Q: What surface does this antibody Fv cover?

A: Two helical stretches of a bacterial DUF3343 domain-containing protein, along with an adjoining loop and nearby strand residues. Charged side chains lie among small hydrophobic patches.

Q: The target is: MSALPPTHTLFLVPSANHAVQGEQALLRARIECRLLPVPRQVSSQCGVCLRVDWAERHRAGEVLGVAGTVVEGTHDIRMDGQQ

The starting design, numbered sequentially along each chain, is: VH: EVQLVQSGPELKKPGASVKVSCKASGYTFTNYGINWVRQAPGQGLEWMGWINTNTGEPTYADDFKGRFVFSLDTSVSTAYLQISSLKAEDTAVYYCERVSKYSNWGQGTLVTVSS VL: DIQVTQSPSSLSASVGDRVTITCITSTDIKDLLNWYQQKPGKVPKLLISGATRLQPGVPSRFSGSGSGTDFTLTISSLQPEDVATYYCLQDYNVPDTFGQGTKVEIK

Predicted complex (target, then binder):
Amino acid sequence: MSALPPTHTLFLVPSANHAVQGEQALLRARIECRLLPVPRQVSSQCGVCLRVDWAERHRAGEVLGVAGTVVEGTHDIRMDGQQ
Amino acid sequence: EVQLVQSGPELKKPGASVKVSCKASGYTFTNYGINWVRQAPGQGLEWMGWINTNTGEPTYADDFKGRFVFSLDTSVSTAYLQISSLKAEDTAVYYCERVSKYSNWGQGTLVTVSS
Amino acid sequence: DIQVTQSPSSLSASVGDRVTITCITSTDIKDLLNWYQQKPGKVPKLLISGATRLQPGVPSRFSGSGSGTDFTLTISSLQPEDVATYYCLQDYNVPDTFGQGTKVEIK
Repeated sequence: MSALPPTHTLFLVPSANHAVQGEQALLRARIECRLLPVPRQVSSQCGVCLRVDWAERHRAGEVLGVAGTVVEGTHDIRMDGQQ
Repeated sequence: EVQLVQSGPELKKPGASVKVSCKASGYTFTNYGINWVRQAPGQGLEWMGWINTNTGEPTYADDFKGRFVFSLDTSVSTAYLQISSLKAEDTAVYYCERVSKYSNWGQGTLVTVSS
Repeated sequence: DIQVTQSPSSLSASVGDRVTITCITSTDIKDLLNWYQQKPGKVPKLLISGATRLQPGVPSRFSGSGSGTDFTLTISSLQPEDVATYYCLQDYNVPDTFGQGTKVEIK
């Protein structure tokens, strides 16, 4: 019945420029993040996203908003063993 | 373990330049930004700015735009702070800090500017 | 720039006393405030991130509270090893801003 909780949250952004700007904002706020291609199970379109630990998702969203980073969507996912 | 090892103390005259190094180990250097923090003798902490180690793009606080330059050599996992046209008021300890959830600090580099 | 006003600038207390240090910001910074400890002659050490999140290895007598513009660091029972200067730092907006520090001493 119960699924395991998500491990990460992906923030989808409009461009590589938005991803780099957003990465800078997250790192400055002491939120670990990775810039990676959007997984195909999330979107069939090519693109980049910012990945954070799921526990940081609300803080990360606030930081991106303050920085003016356009976020097109968020997706909670499970990625066991990711560093 | 994560370590940031800074270059040794510097004694300089006004008008000279100095380059402080901050060598990182124990992690993937380009995954975490580096803060630079200044502390003048007997004074509080002052945020100078930071550098994105993935893109190399620096950001400076207003008081540090100009004579202060952040740079990287990612091949040796090292961040640099260069100060040109040194003034007596630049006398301080300069810290590098890995920008992360758990924070890691270099040991500090004393730069003394005296005629 | 966001101003951060830290008070008091110094205090002297007895072992076992409850110590309270405050930071007030000029604008709402949500919970994006950190607390650092700097013991004499040592490098700063992060104690609390995100206003309330205690760092690993930090004694539980330390706690943080507040959100918005008013933030507090509390030492529930001051110990001799807590002699240090304490700083808050807002990292909500660039430039980051430190409070001016609070020097804590044992009387």

What are the answers based on?

A: Every structure and outcome is computed, and none is confirmed by experiment.

Q: Trial 1 is light-chain G50D, in CDR-L2, where glycine grazes target R59. What is it predicted to do to the strength of the complex?

A: It weakens it, leaving no reliable pose. Despite the nearby positive charge, this spot may need glycine's small size or flexibility. The starting design remains the running best.

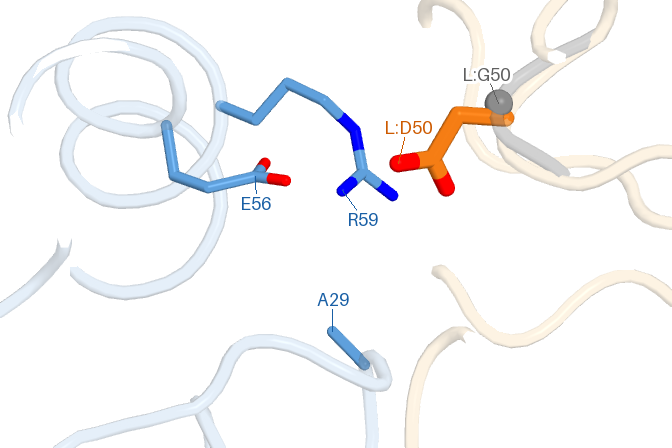
Light-chain G50D overlaid on the earlier pose near target A29, E56 and R59, with old side chains gray, new ones orange and target residues blue. Dashes in these pictures mark polar contacts in a single prediction; the text goes by what most predictions agree on, which may be fewer bonds.

Q: Trial 2 is heavy-chain N54R, in CDR-H2, where asparagine has no consistent target contact. Would it disrupt predicted binding?

A: No, it enhances it and becomes the running best. Arginine packs against target E23 and forms a salt bridge, probably reaching a charge that asparagine cannot.

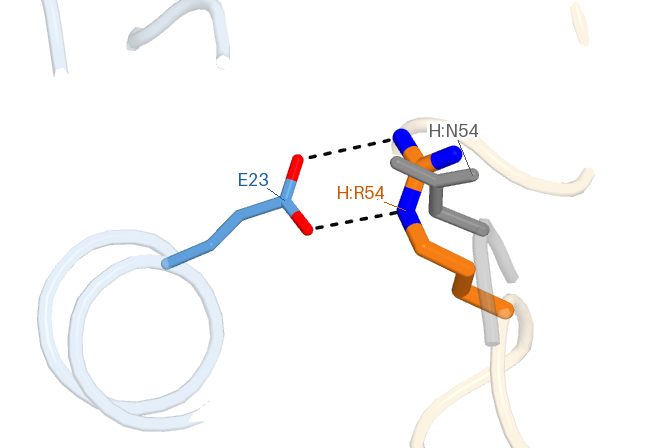
Heavy-chain N54R beside target E23.

Q: Trial 3 is light-chain R53Q. This CDR-L2 arginine pairs with target E56 and lies against the like-charged R59. Is it a predicted upgrade over the running best?

A: No, it's a large downgrade, with no dependable pose, so arginine stays. The salt bridge likely outweighs any repulsion from R59.

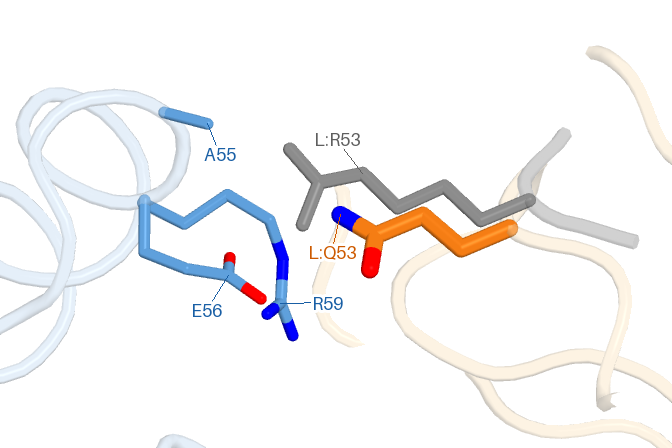
Light-chain R53Q near target A55, E56 and R59.

Q: Trial 4 is heavy-chain R98Y, in CDR-H3, where arginine only brushes target R30. Does it compromise modelled recognition?

A: Yes, severely, and it is dropped. No convincing pose emerges. So faint a contact doesn't explain the loss; the arginine may support the loop's shape.

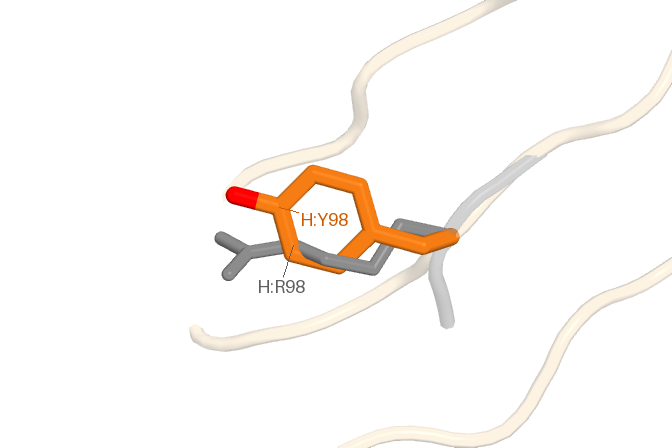
Heavy-chain R98Y overlaid on the earlier pose, with no target residue close enough to draw.

Q: Trial 5 is heavy-chain N31R, in CDR-H1, where asparagine skims target L27. Can it be regarded as beneficial for predicted engagement?

A: Yes, and it carries forward. Arginine forms a salt bridge with target E23, packs against L27, and makes backbone-involving hydrogen bonds with Q24 and C33. These plausibly outweigh its closeness to the positive R34. Heavy-chain Y102 also gains a backbone hydrogen bond with target R30, though heavy-chain R54 loses its packing against E23.

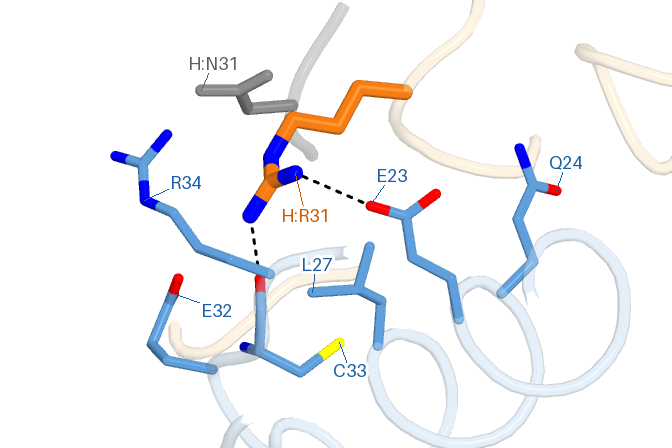
Heavy-chain N31R among target E23, Q24, L27, C33 and R34.

Q: Trial 6 is heavy-chain R31I, replacing the arginine with those links to target E23, Q24, L27 and C33. What happens to the complex's computed strength?

A: It falls, so arginine stays. Isoleucine only grazes target L27, and the heavy-chain Y102 bond goes. A short hydrophobe apparently cannot replace arginine's reach and polar contacts.

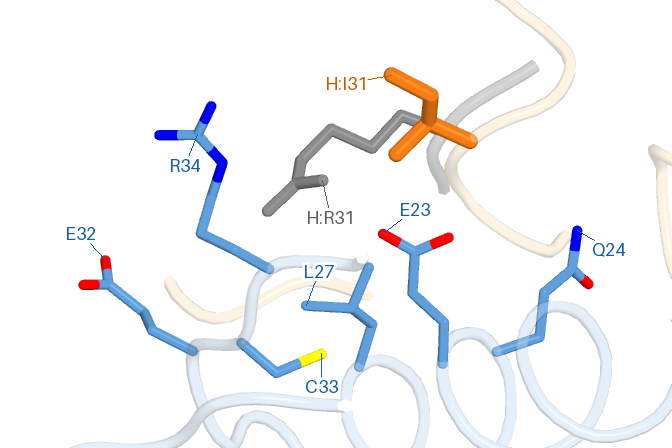
Heavy-chain R31I among target E23, Q24, L27, C33 and R34.

Q: Trial 7 is light-chain L32I. This CDR-L1 leucine lightly touches target A29, R59 and V63. Would the mutation disrupt binding in the model?

A: Yes, and leucine is kept. Isoleucine packs against target R59 alone, while light-chain D31 loses its salt bridge to that residue. Branching nearer the backbone may suit this patch poorly.

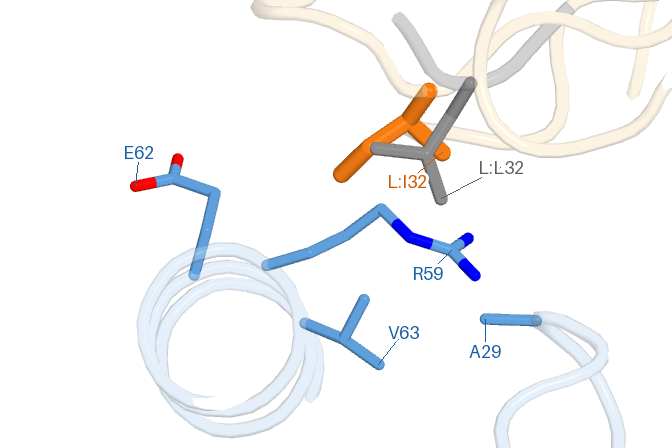
Light-chain L32I near target A29, R59, E62 and V63.

Q: Trial 8 is light-chain Y92N. This CDR-L3 tyrosine hydrogen-bonds to target E62 and rests against E62 and V66. Is an upgrade predicted?

A: No, a steep downgrade, and it is discarded. Asparagine holds no lasting target contact, and heavy-chain V99 and Y102 lose contacts with target R30. It is probably too small and polar to cover V66.

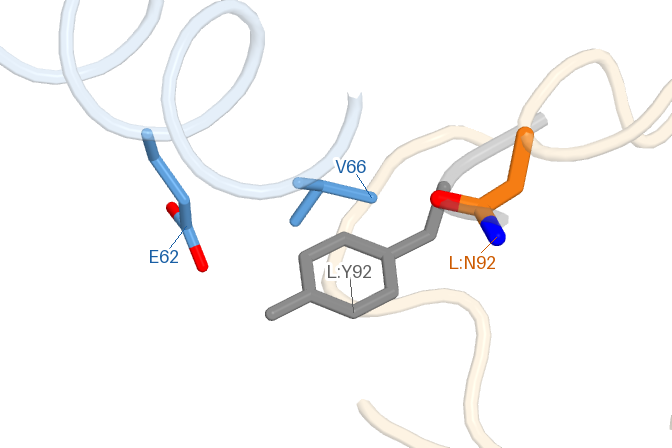
Light-chain Y92N beside target E62 and V66.

Q: Trial 9 is the reversion, heavy-chain R54N. Arginine now touches target V20 and pairs with E23. Is predicted recognition compromised?

A: Yes, so arginine stays. Asparagine keeps the V20 contact but loses the salt bridge, suggesting that this charge still helps with heavy-chain R31 present.

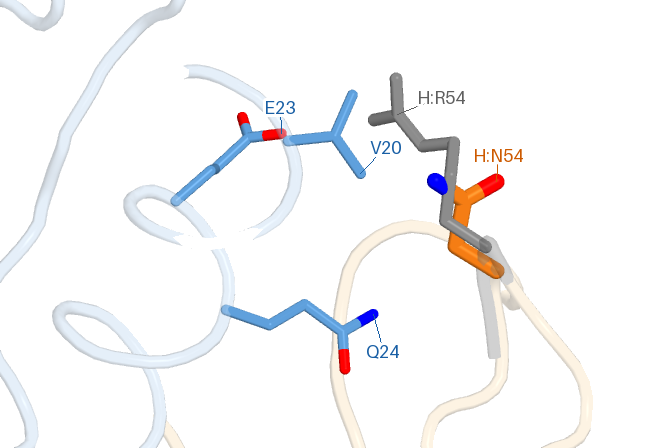
Heavy-chain R54N near target V20, E23 and Q24.

Q: Trial 10 is heavy-chain R54I, replacing the same arginine against target V20 and E23. Is it expected to benefit engagement?

A: No, it is highly detrimental and is set aside. The model finds no trustworthy pose. Isoleucine loses the charge and, unlike asparagine, offers the nearby glutamate nothing polar, which may explain the larger drop.

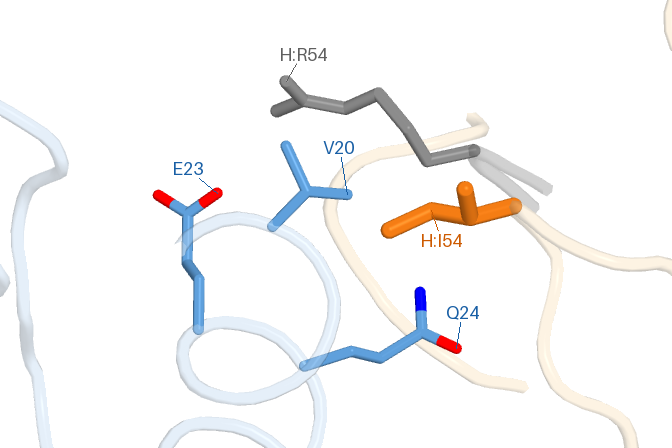
Heavy-chain R54I near target V20, E23 and Q24.

Q: Trial 11 combines light-chain K30R, L32F and N93Y. The lysine lies against target E62, the leucine grazes A29, R59 and V63, and the asparagine contacts V66. What do they do to predicted strength?

A: They raise it, and all three join the running best. Arginine forms a salt bridge with target E62, phenylalanine packs against A29, R59 and V63, and tyrosine keeps the V66 contact. Charge pairing and fuller packing may both help, but no single mutation can be credited.

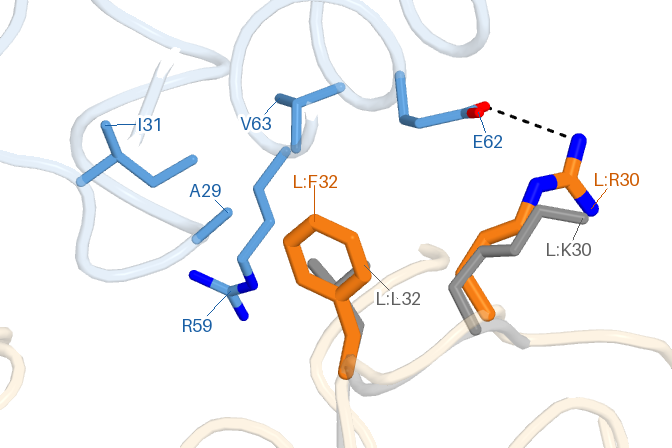
Light-chain L32F and K30R near target A29, R59, E62 and V63.

Q: Trial 12 is light-chain G50P, at the glycine that brushes target R59. Would it disrupt computed binding?

A: Yes, so glycine stays. Proline packs against target R59, but light-chain Y92 loses its packing against target E62. As with aspartate, added bulk or a less flexible backbone may unsettle the fit.

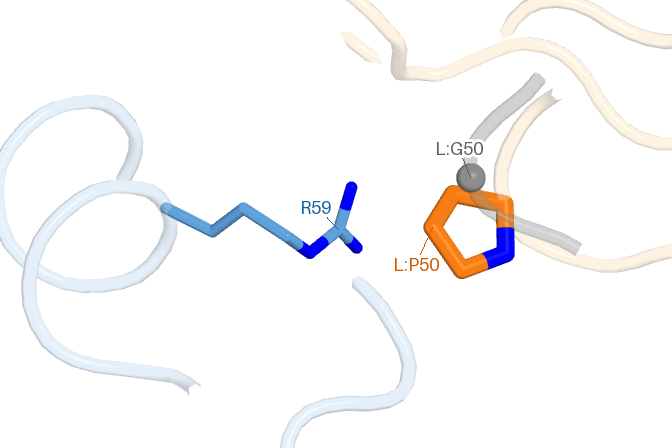
Light-chain G50P beside target R59.

Q: Trial 13 is light-chain F32W, where phenylalanine sits against target A29, R59 and V63. Is it a predicted upgrade?

A: No, it's a major downgrade, and phenylalanine remains. Tryptophan touches the same residues, but packing is lost between light-chain D31 and target R59, light-chain Y92 and target V66, and heavy-chain W50 and target Q24. The larger ring may wedge the surfaces apart.

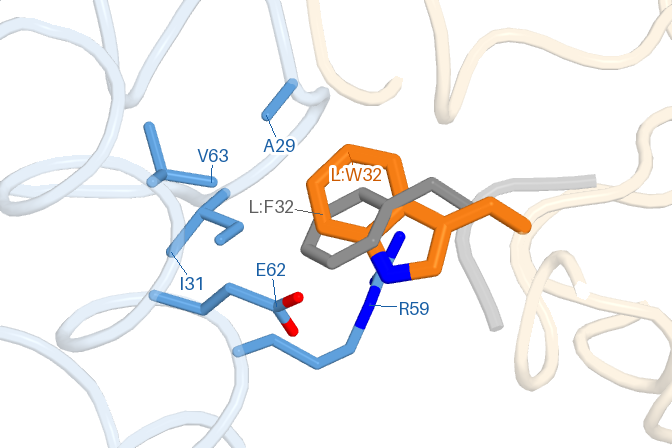
Light-chain F32W near target A29, R59, E62 and V63.

Q: Trial 14 is heavy-chain S100R. This CDR-H3 serine has a backbone hydrogen bond with target R30. Does the mutation compromise predicted recognition?

A: Yes, badly, leaving no credible pose, so serine stays. A long, positive side chain may crowd or repel the target's R30.

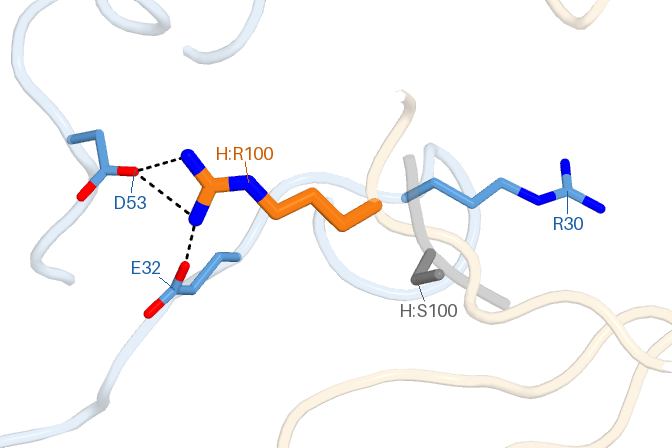
Heavy-chain S100R near target R30, E32 and D53.

Q: Trial 15 is light-chain Y92L, replacing the tyrosine that hydrogen-bonds to target E62 and covers V66. Is it beneficial for modelled engagement?

A: Yes, and it becomes the running best. Leucine packs against target V63 and V66 and gains a backbone hydrogen bond with R28, while light-chain F32 picks up target E62. Taken with asparagine's result, this suggests hydrophobic packing matters more here than tyrosine's hydrogen bond.

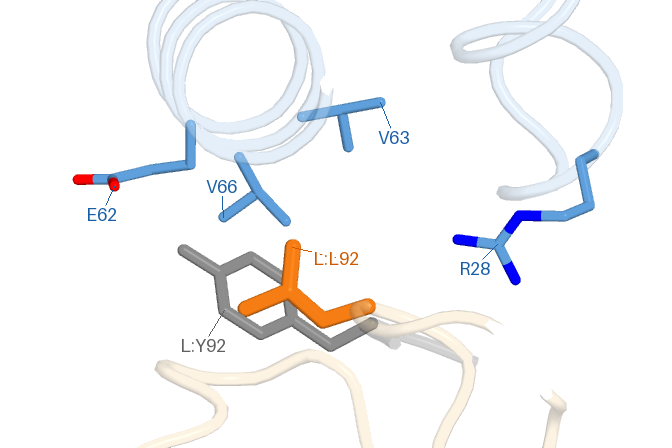
Light-chain Y92L among target R28, E62, V63 and V66.

Q: Which design is best overall?

A: The one with heavy-chain N31R and N54R and light-chain K30R, L32F, Y92L and N93Y. It is predicted to bind far better than the start, with a confidently modelled interface.

Its sequence is: VH: EVQLVQSGPELKKPGASVKVSCKASGYTFTRYGINWVRQAPGQGLEWMGWINTRTGEPTYADDFKGRFVFSLDTSVSTAYLQISSLKAEDTAVYYCERVSKYSNWGQGTLVTVSS VL: DIQVTQSPSSLSASVGDRVTITCITSTDIRDFLNWYQQKPGKVPKLLISGATRLQPGVPSRFSGSGSGTDFTLTISSLQPEDVATYYCLQDLYVPDTFGQGTKVEIK

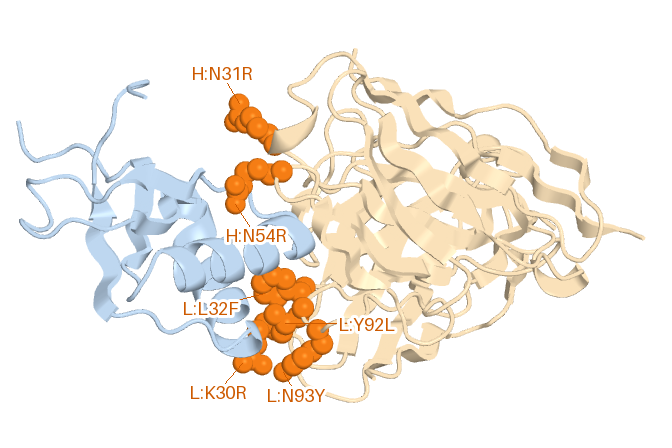
The final complex, with the target pale blue, the binder pale orange and side chains that differ from the start as orange spheres.

Q: What does this target want from a binder?

A: The predictions favor matched charges. Target R28 pairs with light-chain D96, target R30 with heavy-chain E97 and light-chain D91, and target R59 with light-chain D31, though these acids are never varied. Arginines at heavy-chain 54 and light-chain 53 and 30 meet target E23, E56 and E62, respectively. Arginine is also favored at heavy-chain 31, although in the final model it lies against target R34 and no longer pairs with E23.

Around target V63 and V66, the predictions favor fitted hydrophobic side chains: phenylalanine at light-chain 32 and leucine at 92. They disfavor isoleucine or tryptophan at the former and asparagine at the latter, as well as removing the charge at heavy-chain 54 or light-chain 53. They also favor keeping light-chain G50 and heavy-chain R98 and S100, however modest their contacts look.